Engineer: The target is the long-chain acyl-CoA thioesterase FadM from Pseudomonadota.

Target sequence: MSSITHHHSIAIEPSDIDFMGHVNNANYLTWVQDAVVAHWQKFAPSEAVAAHLWVALKHEITYRKPAFLEDDVIAEVLLEKVHGARAFYSTVIRRGEEVLAEVQSSWCCIDADTLRPTRLAKDIVARFLGSKD

Starting minibinder sequence: SRLFGVAERGDKRVEATLDDDGVLTLVANAVRAFPLFWHFAVEKVAELMERADDRGEPDTTFDWKLRRTSAGQLVLVVTPVRN

Predicted structure:
């Protein structure tokens, strides 16, 4: 309950719908990656965004329910922790109160100049953890 | 030295070994394996950084020395640096 959850609206296009009439599950991966990147870009200082690259290492996706073209879908993104050069994210894909998918991800922080793994500064991480009200 | 991981794609292979001093060595069987090599190196060094943090050594950085052998292999040696 200490990290800031970021809500990312998902645009569903007709081309996302498969022959069964719902969103192809493969699109959930793109949604997760877009949502995590948006979360980073929203809360990190502009100089930190410019100085770092991110490599996705792993996504674990649990599909709960299908999504449909008419749905208002939101990705709820939460940075759970940073450990070494890695950042660990939890993302919940939702339609209102319904959970459509649950995702656990890890990413590696890369120094944009050296192209090598680097630790993210603690004051930057603190922006994502937010404050208790 | 002990085996610390292997990455393979088609005929490309990268082996990672870790010695008792914490020196990581990656060997790719050909220069054309470089994209696989870099991604694997990133993954392994990130793991070593995490282990250093777990040991209470978060100031540890890593020196990277890359070379090509006469046999055409790509070799990266990554040495921990305490600061």
């Amino acid at each position: 309950m200490s990290s800031i959850t970021h809500h990312h609206s998902i645009a569903i296009e007709p081309s996302d719908i498969d022959f069964m009439g719902h969103v192809n599950n493969a699109n959930y991966l793109t949604w997760v990656q877009d949502a995590v990147v948006a979360h980073w870009q929203k809360f990190a200082p502009s100089e930190a965004v410019a100085a770092h690259l991110w490599v996705a290492l792993k996504h674990e996706i649990t599909y709960r329910k299908p999504a449909f073209l008419e749905d208002d879908v939101i990705a709820e993104v939460l940075l759970e922790k940073v450990h070494g050069a890695r950042a660990f994210y939890s993302t919940v894909i939702r339609r209102g109160e319904e959970v459509l998918a649950e995702v656990q991800s890890s990413w590696c922080c890369i120094d944009a100049d050296t192209l090598r793994p680097t630790r993210l500064a603690k004051d930057i991480v603190a922006r994502f953890l937010g404050s208790k009200d | 030295s002990r085996l610390f991981g292997v990455a393979e794609r088609g005929d490309k292979r990268v082996e990672a070994t870790l010695d008792d001093d914490g020196v990581l060595t990656l060997v790719a069987n050909a220069v054309r394996a470089f994209p696989l090599f870099w991604h694997f190196a990133v993954e392994k060094v990130a793991e070593l950084m995490e282990r250093a943090d777990d040991r209470g050594e978060p100031d540890t950085t890593f020196d990277w020395k890359l070379r090509r052998t006469s046999a055409g292999q790509l070799v990266l040696v990554v040495t921990p640096v305490r600061n």

Analyst: All structures and binding outcomes here are computed predictions, with no measurements behind them.

Engineer: The first candidate is Glu50Arg/Asp53Arg, on the binder's first helix. Glu50 hydrogen-bonds to target His83 and forms a salt bridge with target Arg86, while Asp53 bonds to the target's Gly84 backbone and pairs with its Arg119. Good idea or bad idea for binding?

Analyst: Bad idea; predicted binding drops sharply. No reliable bound pose emerges. Both mutations put positive charge where an acid faced a target arginine, so repulsion is plausible, though their separate effects are unknown.

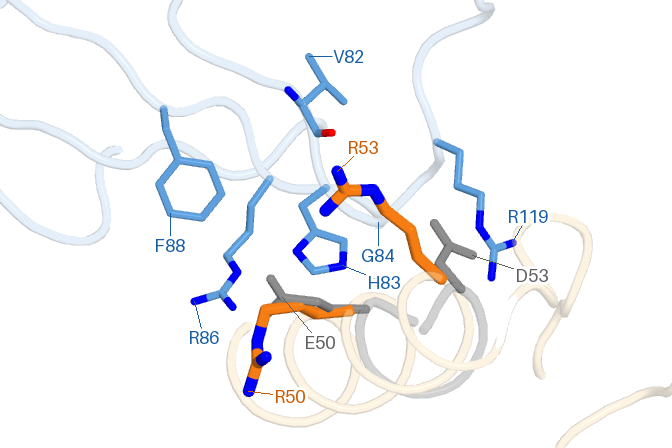
Glu50Arg/Asp53Arg laid onto the earlier pose, with old side chains gray, new ones orange, and target residues including His83, Arg86 and Arg119 blue. Dashes in these pictures mark polar contacts in a single prediction; the text goes by what most predictions agree on, which may be fewer bonds.

Engineer: Binder Thr60, in a loop, hydrogen-bonds through its backbone to target Arg119. After Thr60Ile, does the binder hold the target more or less avidly?

Analyst: Apparently neither; predicted binding looks unchanged, and the starting design remains the incumbent. Isoleucine makes the same backbone bond, which probably explains why the side chain matters little.

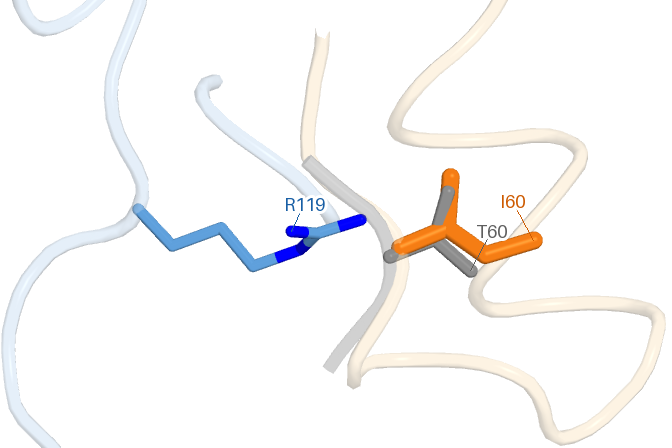
Thr60Ile beside target Arg119.

Engineer: Val42, on the binder's helix, rests against target Cys108, Ile110 and Pro117. In short, what is the expected effect of Val42Leu?

Analyst: Essentially none is expected, so valine stays. Leucine keeps target Ile110 and Pro117 and trades Cys108 for Val55. Binder His39 gains contacts with target Ala56 and Leu57, while binder Trp38 loses target Val55 and its bond to the target's Leu115 backbone. The gains and losses may cancel.

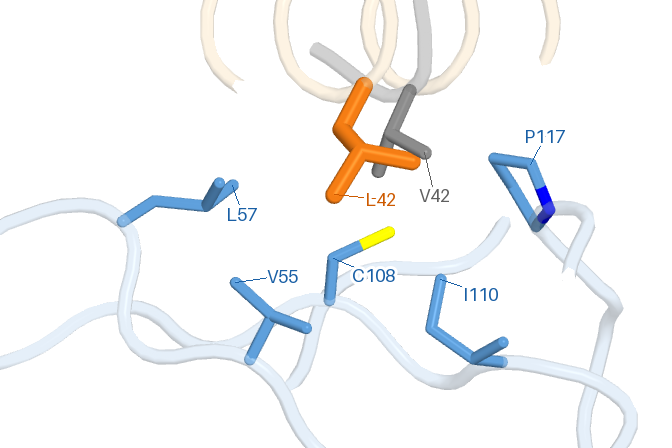
Val42Leu among target Val55, Leu57, Cys108, Ile110 and Pro117.

Engineer: Val42Ala/Asp54Leu changes that same valine along with binder Asp54, which hydrogen-bonds to target His83 from farther along the helix. Is it expected to increase affinity?

Analyst: No; a decrease is expected. The candidate cannot be placed confidently on the target. Alanine may underfill the hydrophobic patch, and leucine's side chain cannot hydrogen-bond, but either mutation could be responsible.

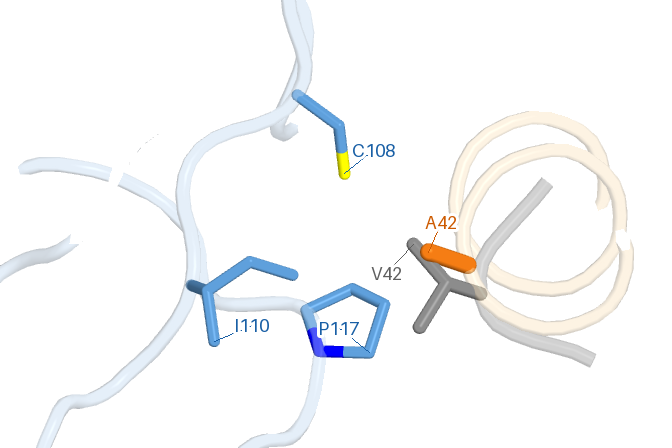
Val42Ala near target Cys108, Ile110 and Pro117.

Engineer: Binder Phe40 is on the helix but makes no consistent target contact. Relative to the incumbent, is Phe40Asp tighter or looser?

Analyst: Looser, by prediction. Aspartate makes no lasting contact either, so the interface doesn't explain it. Perhaps the phenylalanine supports the binder's own fold.

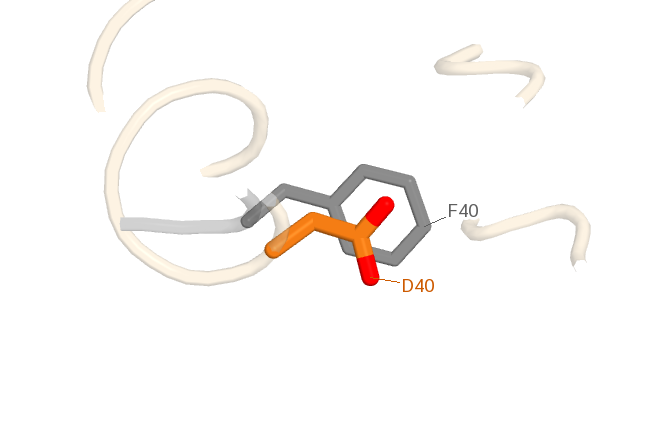
Phe40Asp, with no target residue close enough to draw.

Engineer: Met49, on the binder's helix, lies against target Pro117 and Arg119. Should I expect Met49His to boost binding?

Analyst: No, expect a decline. The modelled pose is uncertain, but a rigid, polar ring may fit this target loop less well than a flexible, nonpolar chain.

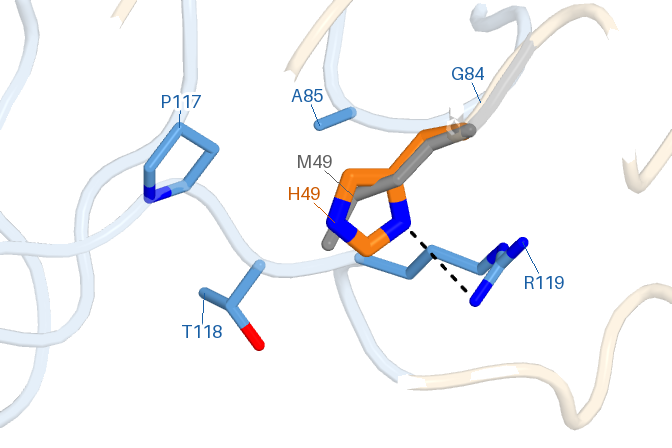
Met49His near target Ala85, Pro117, Thr118 and Arg119.

Engineer: In the binder's helix, Val45 touches target Pro117, and Asp54 bonds to target His83. Is Val45Ile/Asp54Asn a good idea or a bad one?

Analyst: A bad one; computed binding drops. There is no dependable pose to inspect. Extra bulk might crowd the proline, or losing the charge might weaken the histidine contact; this pair cannot separate the two.

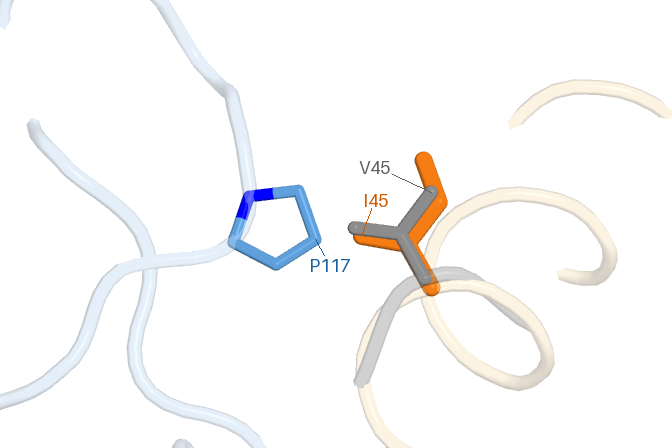
Val45Ile beside target Pro117.

Engineer: Binder Asp53 links the target's Gly84 backbone and Arg119. After Asp53Trp alone, does the binder bind more or less avidly?

Analyst: Far less avidly, the prediction suggests. No convincing complex forms in the model. Tryptophan cannot make the salt bridge, and its large ring probably fits poorly between these target loops.

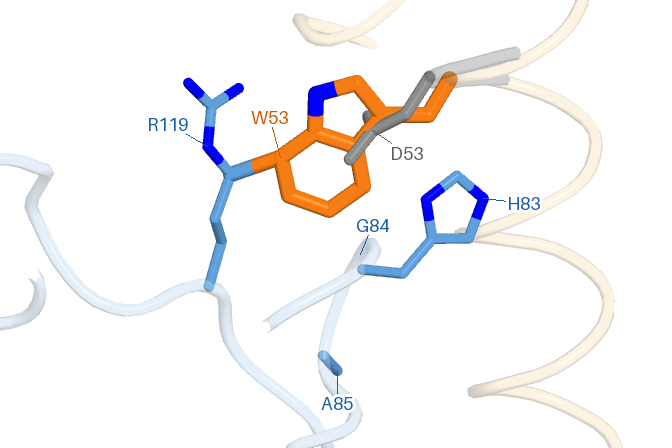
Asp53Trp near target His83, Gly84, Ala85 and Arg119.

Engineer: Back to binder Thr60 and its backbone bond to target Arg119. Briefly, what should Thr60Glu do to binding?

Analyst: It is expected to have about no effect, so threonine stays. The backbone bond persists, and binder Met49 adds contact with target Thr118 and a backbone bond to target Arg119. Glutamate forms no salt bridge, again suggesting that this position works through its backbone.

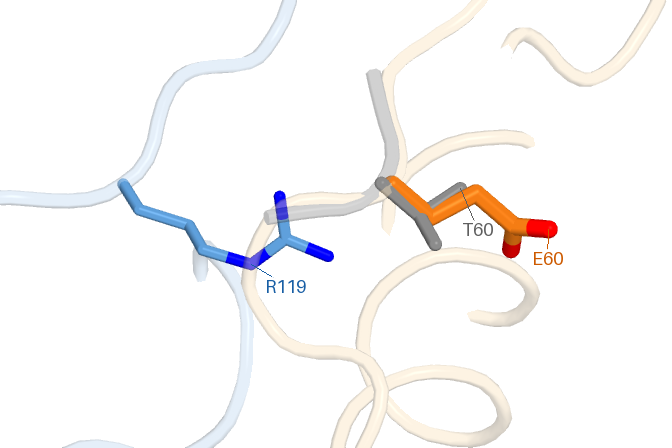
Thr60Glu beside target Arg119.

Engineer: Is Met49Gln, at the binder position lying against target Pro117 and Arg119, expected to increase affinity?

Analyst: No; a large decrease is expected. Its placement on the target is unresolved. Glutamine is close to methionine in size and flexibility but polar, so together with histidine it suggests that this site needs nonpolar packing.

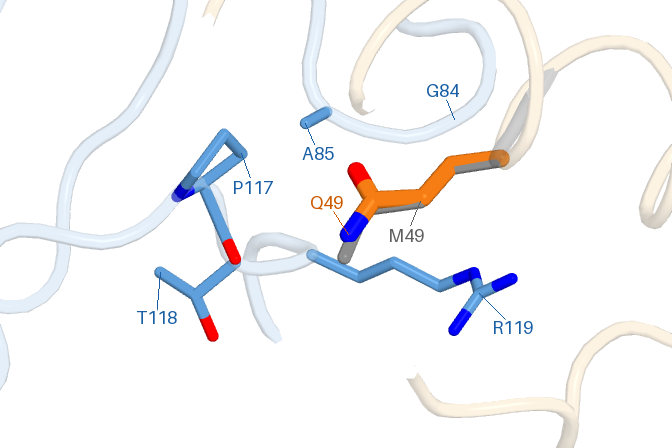
Met49Gln laid onto the earlier pose, near target Ala85, Pro117, Thr118 and Arg119.

Engineer: Val45Thr changes the binder valine that touches target Pro117. Is this candidate tighter or looser than the incumbent?

Analyst: Tighter, as modelled, and it becomes the incumbent. Threonine still touches the proline. Binder Asp63 gains a salt bridge with target Arg116, and binder Met49 gains target Thr118 and a backbone bond to target Arg119, while binder Trp38 stops packing against target Leu115. Threonine's valine-like shape may permit a small resettling. The Met49 gains also appear with Thr60Glu, so they are unlikely to be the whole reason.

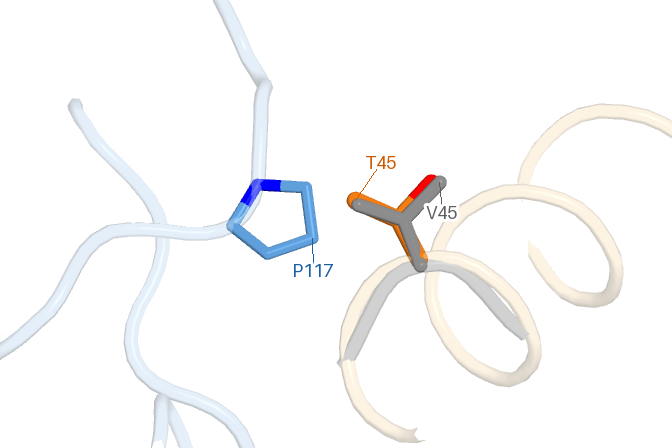
Val45Thr beside target Pro117.

Engineer: His39, on the binder's helix, only grazes target Val55, Ala56 and Leu57. With Thr45 in place, should I expect His39Ile to boost binding?

Analyst: Yes, a boost is predicted, and the mutation is carried forward. Isoleucine settles against target Val55, and binder Ala46 picks up packing against target Arg86. A nonpolar side chain probably suits this hydrophobic stretch of the target better.

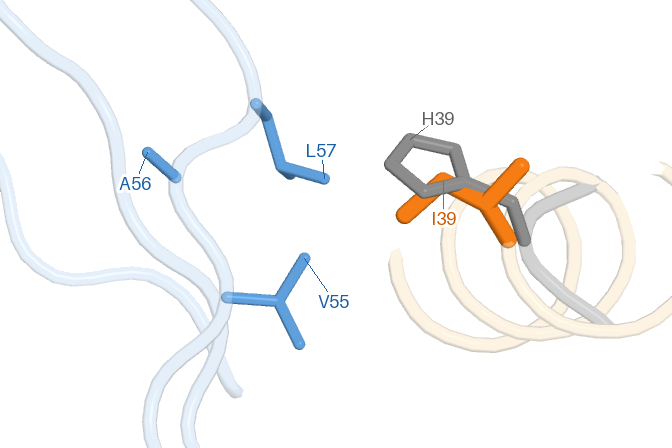
His39Ile near target Val55, Ala56 and Leu57.

Engineer: The incumbent now carries His39Ile/Val45Thr, and its Asp54 still hydrogen-bonds to target His83. Asp54Tyr: good idea or bad idea?

Analyst: Bad idea; predicted affinity falls. Tyrosine leans against the histidine without the hydrogen bond, suggesting that packing is a poor substitute for that polar contact.

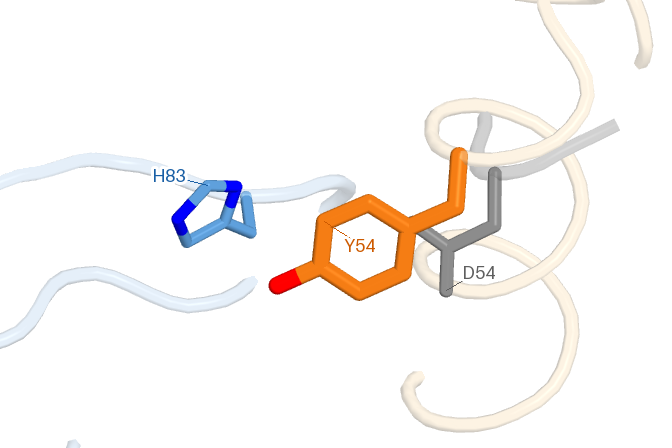
Asp54Tyr beside target His83.

Engineer: And if Asp54Ala trims that same partner of target His83, is binding more or less avid?

Analyst: Less avid, it seems from the model. Alanine has no stable target contact. Binder Trp38 also loses its bond to target Leu115, and binder Ile39 and Met49 lose target Val55 and Ala85, respectively. The aspartate may help seat the whole helix.

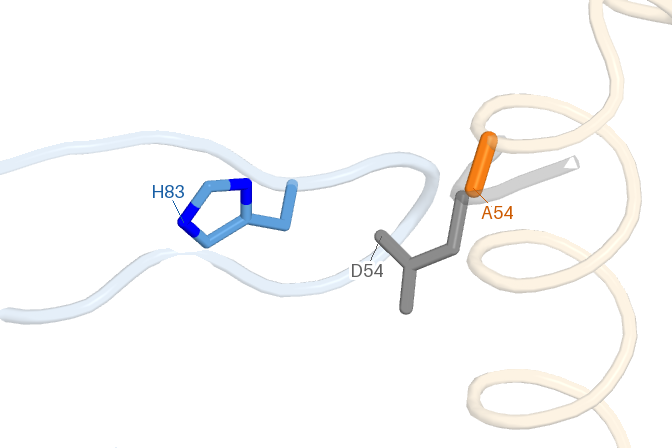
Asp54Ala beside target His83.

Engineer: Binder Val42 sits against target Cys108, Ile110 and Pro117, and binder Ala46, a helical turn away, touches target Arg86. What is the short answer on Val42Tyr/Ala46Asp?

Analyst: It is expected to diminish binding greatly. No trustworthy pose is available. Tyrosine may overfill the patch, or aspartate may be hard to accommodate despite the nearby arginine. Neither mutation is tested alone.

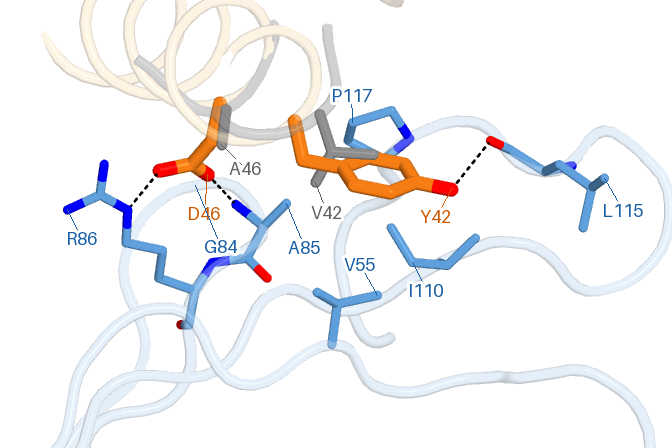
Val42Tyr/Ala46Asp near target Val55, Arg86, Ile110 and Pro117.

Engineer: Asp54Ser puts a small polar side chain where the binder's aspartate bonds to target His83. Is an increase in affinity expected?

Analyst: No; a decrease is expected. Serine only brushes the histidine, and binder Met49 loses target Ala85 and Thr118. Like tyrosine and alanine, serine fails to keep the hydrogen bond, which is the likely common cause.

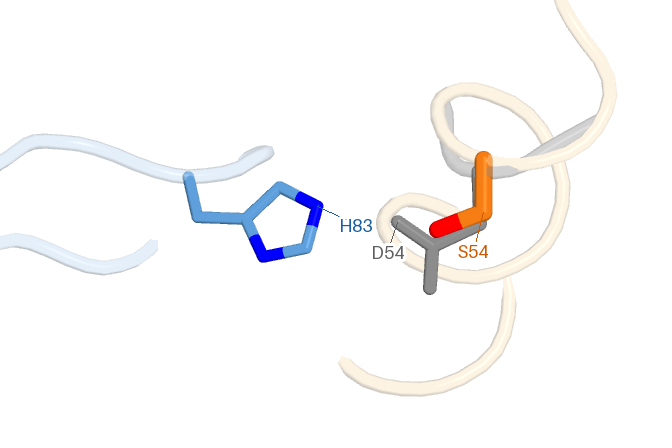
Asp54Ser beside target His83.

Engineer: On the binder's helix, Trp38 contacts target Val55 and Ile110 and bonds to the target's Leu115 backbone. Binder Glu50 lies against target His83 and Arg86, forming a salt bridge with the latter. Is Trp38Tyr/Glu50Ser tighter or looser than the incumbent?

Analyst: Much tighter, by prediction, and it takes over as incumbent. Tyr38 keeps the backbone bond and packs against target Leu115 instead of Val55 and Ile110. Ser50 touches target His83 and hydrogen-bonds to both its backbone and target Arg86. Binder Val42 gains target Val55 as binder Ile39 loses it. Smaller side chains may let the helix sit more snugly, but neither mutation can be credited alone.

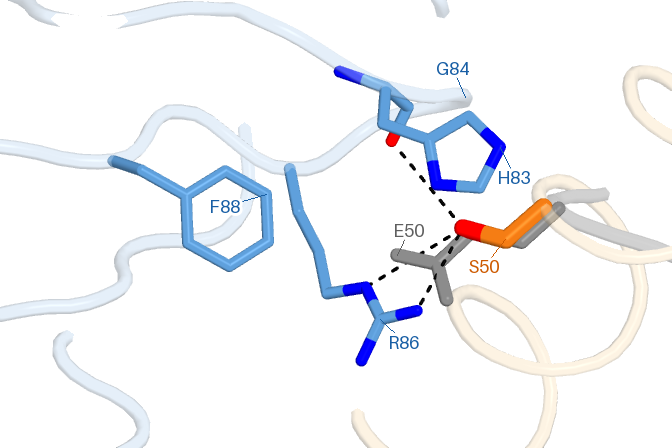
Glu50Ser near target His83, Gly84, Arg86 and Phe88.

Engineer: Which candidate is best overall?

Analyst: The one carrying Trp38Tyr/His39Ile/Val45Thr/Glu50Ser. It is predicted to bind far better than the start, with a confidently modelled interface.

Its sequence: SRLFGVAERGDKRVEATLDDDGVLTLVANAVRAFPLFYIFAVEKTAELMSRADDRGEPDTTFDWKLRRTSAGQLVLVVTPVRN

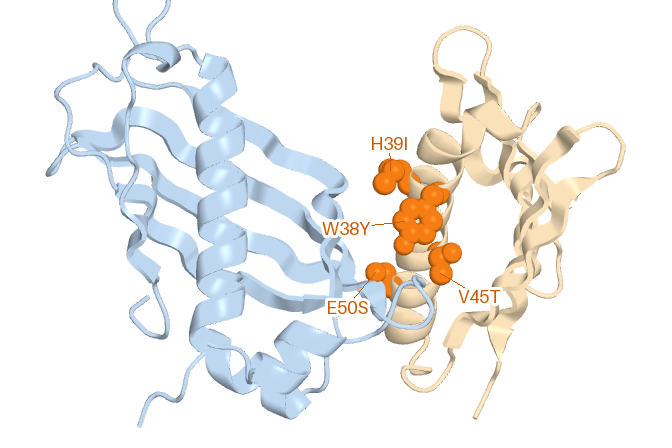
The whole final complex, with the target pale blue, the binder pale orange, and side chains that differ from the start as orange spheres.

Engineer: What does this target want from a binder?

Analyst: The predictions favor a helix that joins a hydrophobic patch to a polar, positively charged one. Against the target's Val55, Cys108, Ile110 and Pro117, they favor a medium nonpolar side chain at binder position 42, valine or leucine. Nearby on the binder, they prefer threonine to valine at 45, isoleucine to histidine at 39, and methionine at 49.

On the polar side, they favor binder Asp53 for target Gly84 and Arg119, and binder Asp54 for target His83. Binder Tyr38 and Ser50 are favored as a pair, each bonding to target backbone, and binder Ala46 stays against target Arg86. Beyond the helix, the backbones of binder Pro58 and Thr60 hold target Arg119, with some side-chain freedom at 60, while binder Asp63 and Trp64 engage target Arg116.

The predictions argue against polar replacements for binder Met49, giving up the aspartate at 53 or 54, and putting aspartate at 40, even though that position has no consistent target contact. On the evidence of paired mutations only, they also disfavor arginines facing the target's arginines, and very small or bulky side chains at binder position 42.